Our target was the glycine cleavage system H protein of Micrococcus luteus, a small lipoyl-bearing carrier that shuttles intermediates during glycine breakdown.

Target sequence: MSSIPEGLKYSAEHEWIAEAGAAGTVRVGITDFAQDALGDVVYVDLPEVGTEVTAGTAVGEVESTKSVSDIYAPVSGTVAAVNDELDGEPGLVNSAPYEGGWLFEITLADEAQLEGLMDAEGYASHTS

The site lay mostly on its strands, and facing it was a helical minibinder of 64 residues.

Starting binder: SLGLSEKQAFRAFRIGMIRMGYSNKEVREAVARIRSVSEIERFIRQHPEEFKEVLEIVRNKPPW

Backbone model:
């Protein structure tokens, strides 16, 4: 049905988390399940670089032709980067949710937080 | 008044224009010209059928 890549971590809020190249930094996006359920994405509201975020709090949103959904910080830390391509091409969230459709990156307050996230099997069970 | 926050009004405007067939570029340019929520509400009132569902969308939770 929906794609759930191995090797990523996942939140209950339908976000994926990948370790970025820089130590202690992770990349965040929404899953293939979430983009499919939302429909055609028309706008994303992302936090500013440098913002401190707390796990489980709403930090932005995704707007589609048929719904609006909050984006939650899956882990606590500081926003290190945002995907500037989404301003002009929000449809990347639909076409490449795990690649060019990423949302933002967080420098982790504590790397141990990754241990509390689901793996692909856990997320597949969560969405069933 | 439609009872929309400023954020909700802009959400409704963006979504409504896309559903009416405008491109993302056209919507960004139109948003850049807006000076007040009143302009958005006037636009909505001029397109009542197109915005009927859109107003529900900006108030609803995601589909999961």
């Amino acid at each position: 049905m929906s794609s759930i890549p191995e090797g990523l971590k996942y939140s209950a809020e339908h976000e994926w988390i990948a370790e970025a190249g820089a130590a202690g930094t992770v990349r965040v996006g929404i899953t293939d399940f979430a983009q499919d359920a939302l429909g055609d994405v028309v706008y994303v509201d992302l936090p500013e670089v440098g913002t401190e975020v707390t796990a489980g709090t709403a930090v932005g949103e995704v707007e589609s032709t048929k719904s609006v959904s909050d984006i939650y910080a899956p882990v606590s830390g500081t926003v290190a980067a945002v995907n500037d391509e989404l301003d002009g091409e929000p449809g990347l969230v639909n076409s490449a949710p795990y690649e060019g459709g990423w949302l933002f990156e967080i420098t982790l307050a504590d790397e141990a937080q990754l241990e509390g996230l689901m793996d692909a099997e856990g997320y597949a069970s969560h969405t069933s | 008044s439609l009872g929309l926050s400023e954020k909700q009004a802009f959400r409704a405007f963006r979504i409504g224009m896309i559903r009416m067939g405008y491109s993302n570029k056209e919507v960004r340019e139109a948003v850049a010209r807006i000076r007040s929520v009143s302009e958005i509400e006037r636009f909505i009132r001029q397109h009542p059928e197109e915005f009927k569902e859109v107003l529900e969308i900006v108030r609803n939770k995601p589909p999961w």

On the target, the acidic Glu61 and Glu63 sat between hydrophobic surfaces at Val42, Tyr43 and Val68, next to a loop formed by Thr65 and Lys66. The binder laid its first helix across this region, with further contacts from its second and fourth helices and its C-terminal tail. Nothing here was measured in a laboratory: every structure and every outcome was computed.

## Design 1: I18V

We begin in the binder's first helix with I18V, which was predicted to be tolerated. Ile18 had rested against target Val42, and valine kept that contact with one carbon fewer, so the extra carbon seemed to add little. The starting design remained the incumbent, meaning the best so far and the parent of the next design.

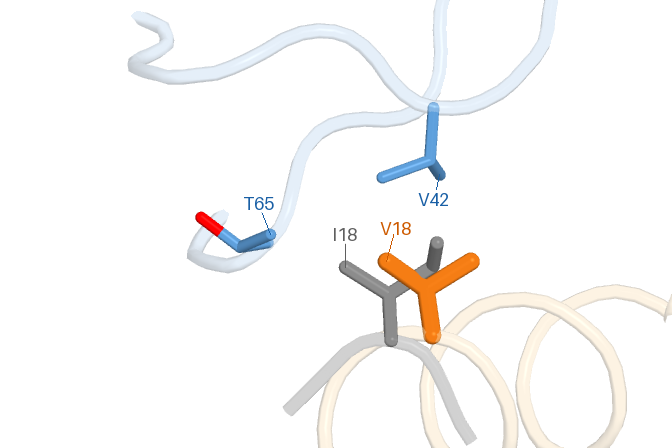
The I18V substitution near target Val42 and Thr65, with the old side chain in gray, the new one in orange and target residues in blue. These views use one predicted model apiece and draw its polar contacts as dashes; the text counts only contacts that most of the models share.

## Design 2: R11Y, N24M, P62V

Together, R11Y, N24M and P62V were predicted to be neutral. In the first helix, Tyr11 gave up arginine's salt bridges to target Glu61 and Glu63 but hydrogen-bonded to the target backbone at Ser64 and Ser67. In the second, Met24 reached target Val42 as well as Pro90, while the tail's Val62 made backbone hydrogen bonds to target Val68 and Ser69.

Elsewhere, binder Lys7 and Lys61 gained salt bridges, but binder Ile15 and Arg19 let go of target Thr65. Gains and losses may have cancelled, and the incumbent stayed.

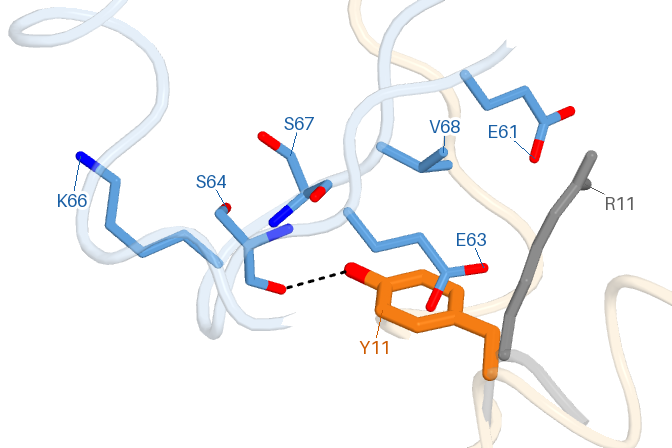
R11Y among target Glu61, Glu63, Ser64, Ser67 and Val68.

## Design 3: R14L, I18V, W64M

The combination of R14L, I18V and W64M was predicted to be damaging. The binder could no longer be placed reliably, so we can reason only from the old contacts. Arg14, in the first helix, had lain against target Tyr43 and paired with Glu63, while the terminal Trp64 had touched a patch including target His14, Phe33 and Leu38. Since I18V alone was tolerated, suspicion fell on the other two substitutions.

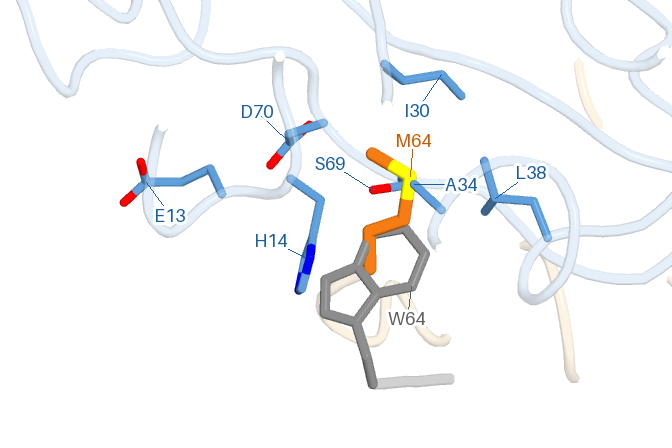
W64M, laid onto the incumbent's pose, near target His14, Ala34, Leu38 and Ser69.

## Design 4: I57K

A single substitution in the fourth helix, I57K, was predicted to be damaging. Ile57 had leaned on target Lys66 and Ser67, and with lysine there, no dependable arrangement of the complex emerged. One plausible reading is repulsion between the new positive charge and target Lys66.

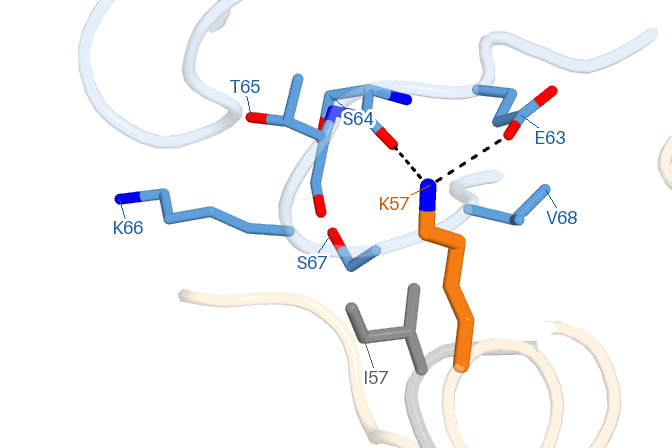
I57K beside the target stretch from Glu63 to Val68.

## Design 5: R19D, K61V, W64S

Next came R19D, K61V and W64S, a set predicted to be damaging. Binder Arg19, in the first helix, had donated a hydrogen bond to the backbone of target Thr65, something an aspartate side chain cannot normally do. Binder Lys61 had only grazed target Val68, and Ser64 lacked tryptophan's broad surface. The binder's placement became uncertain, and no single substitution could be blamed.

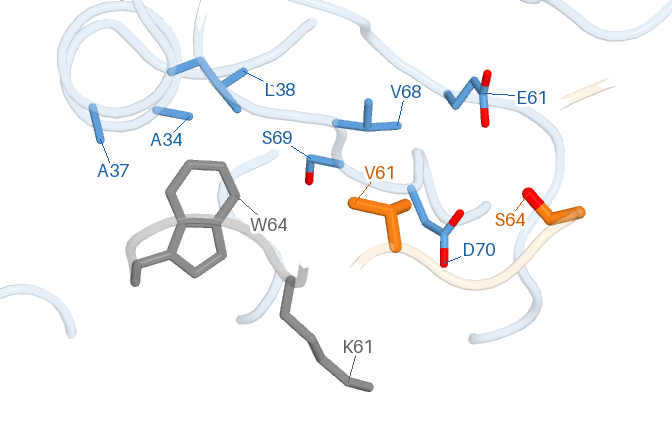
W64S and K61V, laid onto the incumbent's pose, with target Ala37, Leu38, Glu61 and Val68.

## Design 6: W64H

On its own, W64H was predicted to be tolerated. His64 kept no lasting hold on the target, and binder Pro62 also lost target Ser69. Tryptophan's many contacts therefore seemed dispensable, perhaps because a mobile chain end gains little from being pinned down. The incumbent was unchanged.

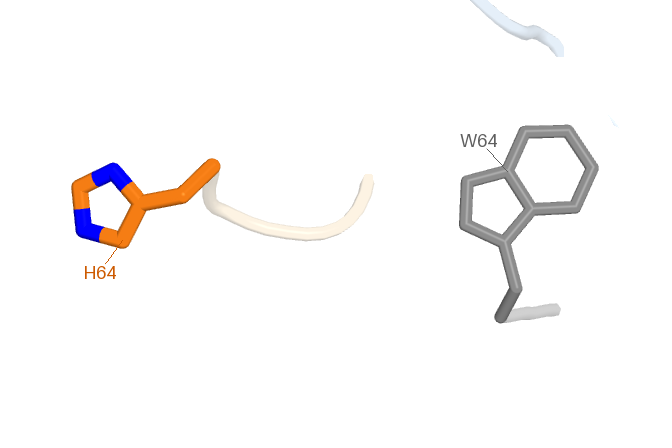
W64H, with the old binder laid onto the new pose and no target residue near enough to draw.

## Design 7: R14W, P62I, P63Y

When R14W, P62I and P63Y were combined, the predicted effect was damaging. The two tail prolines had touched target Ser69 and Ala37, and binder Arg14 had supplied a charge for target Glu63 that tryptophan could not. There was no trustworthy structure to inspect, but this was another setback involving binder position 14.

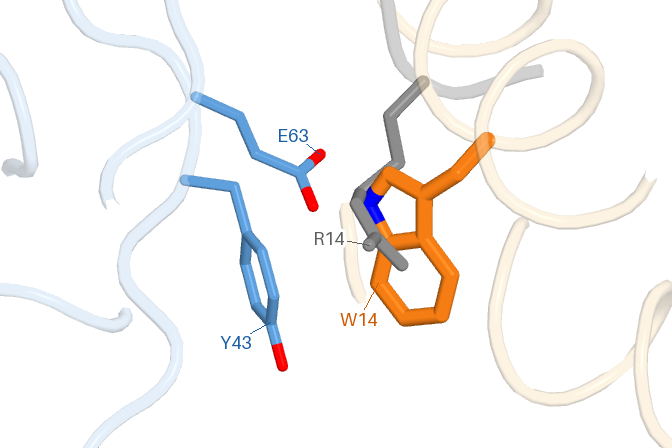
R14W next to target Tyr43 and Glu63.

## Design 8: R14Y

R14Y changed that position alone and was predicted to be damaging. Tyrosine could in principle lie against target Tyr43, but it cannot form a salt bridge with Glu63, and the binder found no convincing seat. Leucine and tryptophan shared that limitation, which suggests that arginine's charge and reach were what mattered.

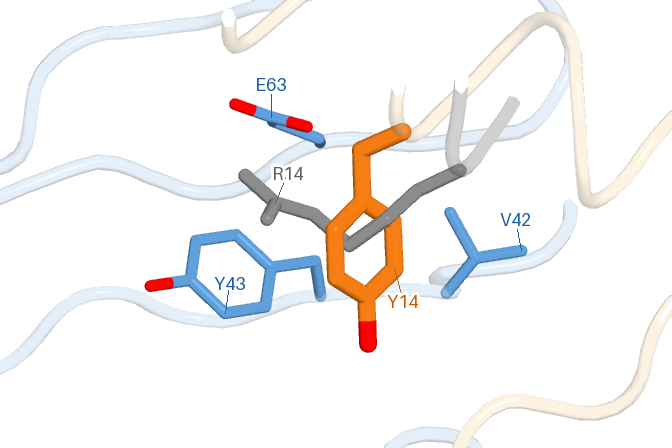
R14Y with target Val42, Tyr43 and Glu63.

## Design 9: R28Y

In the second helix, R28Y was predicted to be damaging. Arg28 had only brushed target Asp87 and Gly88, yet its replacement left the complex poorly defined. Such light contact does not explain the result, although longer-range attraction to target Asp87 may have played a part.

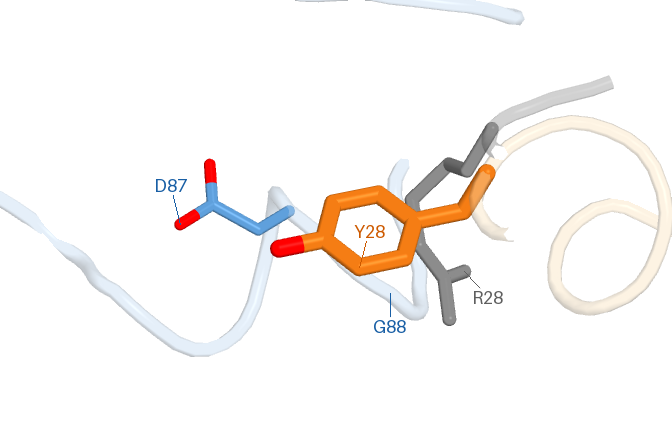
R28Y opposite target Asp87 and Gly88.

## Design 10: I57D

Back in the fourth helix, I57D was predicted to be tolerated. Asp57 scarcely reached target Lys66. Meanwhile, binder Arg11 traded its salt bridge with target Glu61 for hydrogen bonds to the backbone of Ser64 and Ser67. Compare this with I57K: beside a target lysine, losing the packing was apparently affordable, whereas adding positive charge was not. The incumbent kept Ile57.

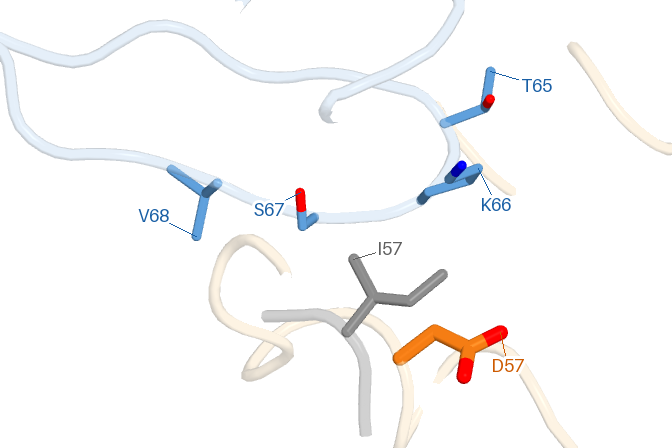
I57D near target Thr65, Lys66, Ser67 and Val68.

## Design 11: P63L

The tail substitution P63L was predicted to make little difference. Leucine kept proline's contact with target Ala37, added Leu38, and hydrogen-bonded through its backbone to target Val68 and Ser69, while binder Trp64 lost Ala37. Replacing proline frees a backbone NH for such bonding, yet the richer contacts brought no clear benefit, and P63L was not kept.

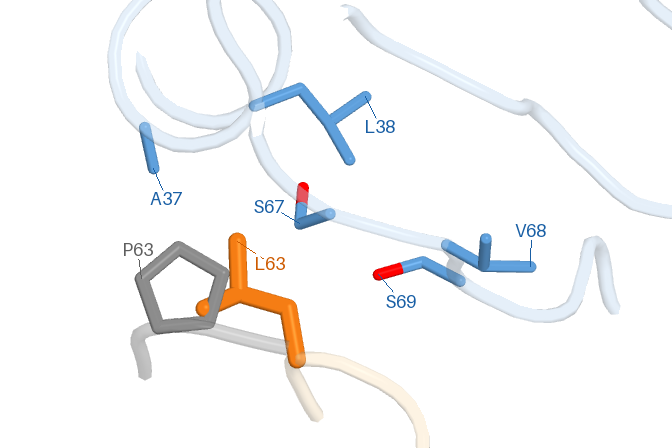
P63L, with the old binder laid onto the new pose, near target Ala37, Leu38, Val68 and Ser69.

## Design 12: R11S

R11S, in the first helix, was predicted to be advantageous. Arginine had touched target Val68 and formed salt bridges with Glu61 and Glu63, whereas serine simply hydrogen-bonded to Glu63. The contacts alone do not explain the gain. Possibly a short polar residue cost less to immobilize, or eased crowding beside binder Arg14, which used the same glutamate. This design became the incumbent.

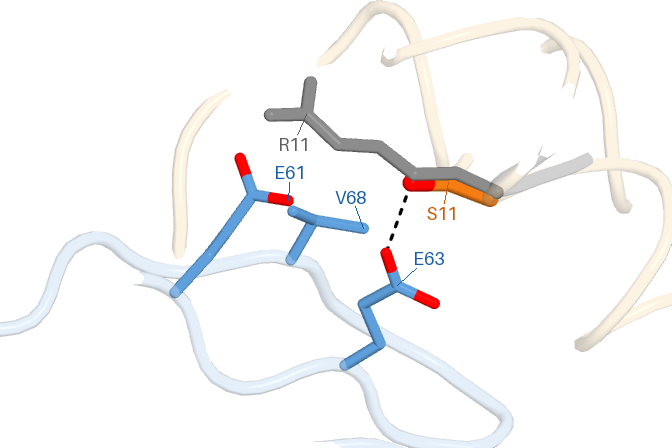
R11S facing target Glu61, Glu63 and Val68.

## Design 13: R19P

On that new background, R19P was predicted to be damaging. The hydrogen bond from binder Arg19 to the backbone of target Thr65 disappeared, as did the contact between binder Ile15 and that threonine. Proline also disrupts helical hydrogen bonding, so the cost may have come from the missing side chain, a disturbed first helix, or both.

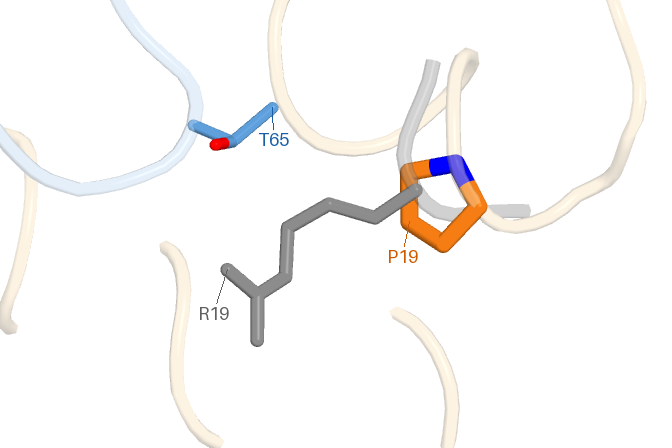
R19P beside target Thr65.

## Design 14: N24I

The prediction for N24I, in the second helix, was advantageous. Asn24 had touched only target Pro90, but isoleucine spanned Pro90 and Val42, and binder Arg28 gained a hydrogen bond to the backbone of target Asp87. A hydrophobic side chain probably suited the proline and valine better than an amide did. Ile24 joined Ser11 in the incumbent.

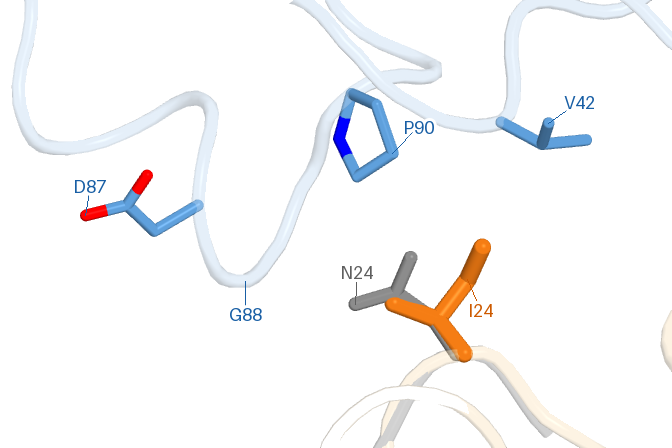
N24I with target Val42, Asp87, Gly88 and Pro90.

## Design 15: I18V, P63A, W64Q

As a group, I18V, P63A and W64Q were predicted to be advantageous. Val18 stayed on target Val42, while Ala63 and Gln64 released the patch around target Ala37 and Leu38. The first helix made new contacts: Lys7 formed a salt bridge with target Glu61, Ile15 met target Glu63, and Arg19 settled against target Thr65.

Freeing the tail may have let that helix seat better, though no one substitution can take the credit. All three passed into the incumbent.

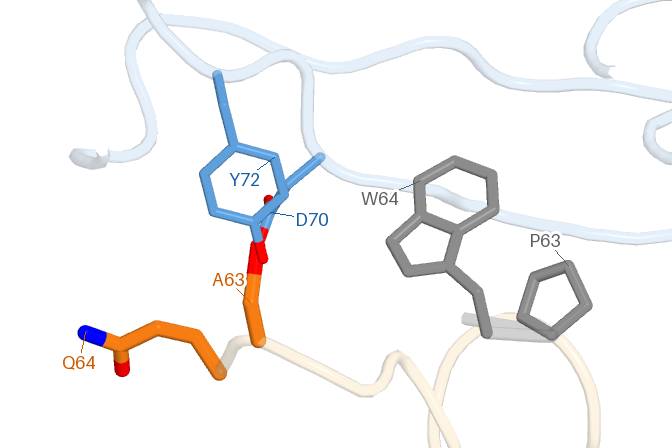
W64Q and P63A, with the old binder laid onto the new pose, and target Asp70 and Tyr72.

## Design 16: I15G

I15G was predicted to be severely damaging. Binder Ile15 had covered target Glu63 and Thr65, and glycine held neither. The losses spread, with binder Arg19 no longer packed against target Thr65 and binder Ile57 parted from target Lys66. Glycine probably both left a gap in the middle of the interface and loosened the first helix.

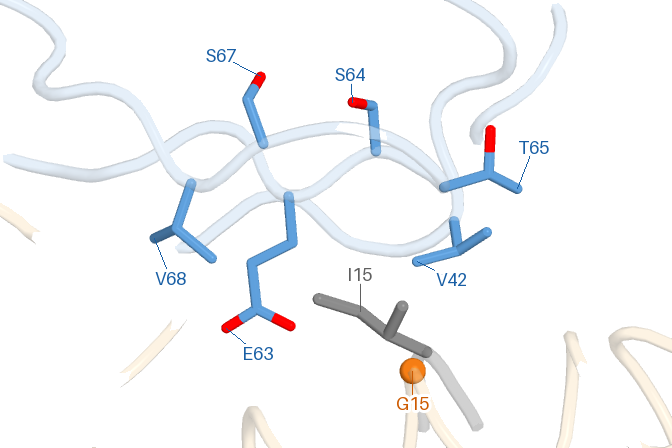
I15G amid target Val42, Glu63, Ser64 and Thr65.

## Design 17: S11Y, I57R, A63L

The trio S11Y, I57R and A63L was predicted to be highly damaging. Tyr11 hydrogen-bonded to the target backbone at Ser64 and Ser67, Arg57 did so at Thr65, and Leu63 found no steady partner. The binder shifted, separating its Lys7 from target Asp45 and its Val18 from target Val42, while its Ile15 left Glu63 and met Val42.

Tyrosine's bulk, or a positive charge beside target Lys66, could have been responsible. Tyr11 had been tolerated in different company in design 2, so the cause remained open.

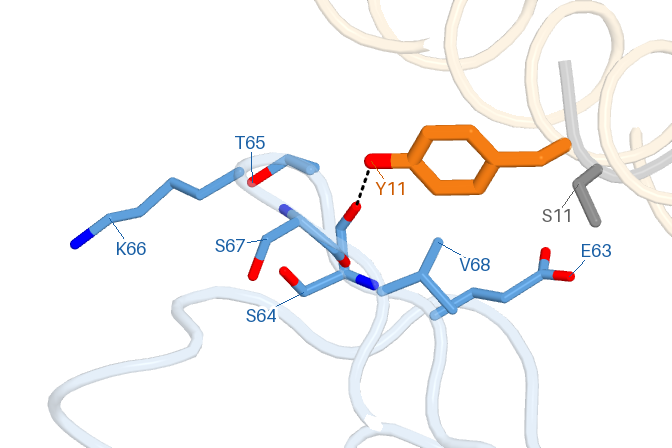
S11Y along the target segment from Glu63 to Val68.

## Design 18: I24T

For I24T, the predicted effect was damaging. Binder Thr24 kept target Pro90 but lost Val42, returning to the pattern seen with asparagine. Threonine is branched like isoleucine but shorter and more polar, which supports the idea that this position benefited from hydrophobic reach. Ile24 stayed.

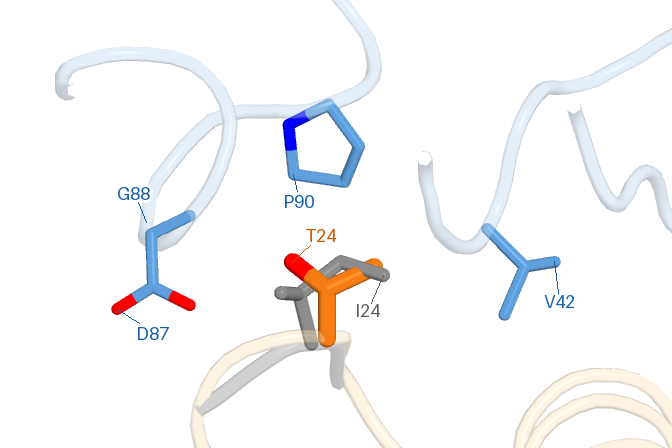
I24T near target Val42, Asp87, Gly88 and Pro90.

## What this target wants

The best design overall was design 15, carrying R11S, I18V, N24I, P63A and W64Q. It was predicted to be far better than the start, and its interface was modelled with confidence.

Final binder: SLGLSEKQAFSAFRIGMVRMGYSIKEVREAVARIRSVSEIERFIRQHPEEFKEVLEIVRNKPAQ

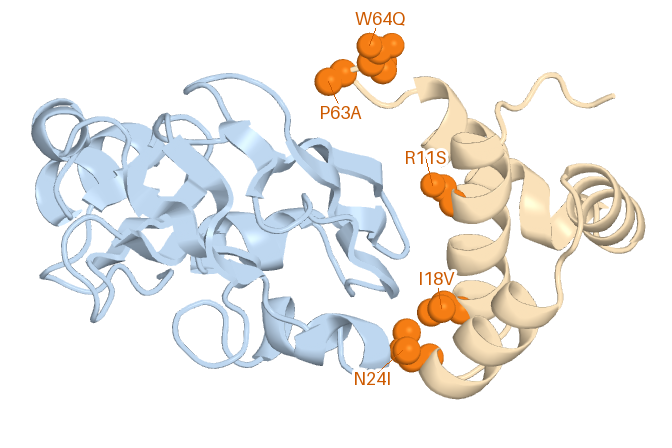
The whole final complex, with the target in pale blue, the binder in pale orange and side chains that differ from the start as orange spheres.

So what should you take away? The predictions favored an interface carried by the binder's first helix. There, Arg14 paired with target Glu63 and lay against Tyr43, and a small polar Ser11 shared that glutamate. A substantial side chain at binder position 15 covered target Glu63 and Thr65, valine or isoleucine at 18 met target Val42, and Arg19 held the backbone of target Thr65.

Around that core, they favored isoleucine at binder position 24, bridging target Val42 and Pro90. Positive residues faced the acidic parts of the site: binder Arg28 by target Asp87, binder Lys7 by Asp45 and Glu61, and binder Lys61 by Glu61 and Asp70, although neither lysine was tested alone. The binder's last two residues needed no steady contact at all.

The predictions argued against replacing the binder's Arg14 or Arg28 with an uncharged ring, putting glycine at 15 or proline at 19, using a short polar residue at 24, or placing a positive charge at 57, next to the target's Lys66.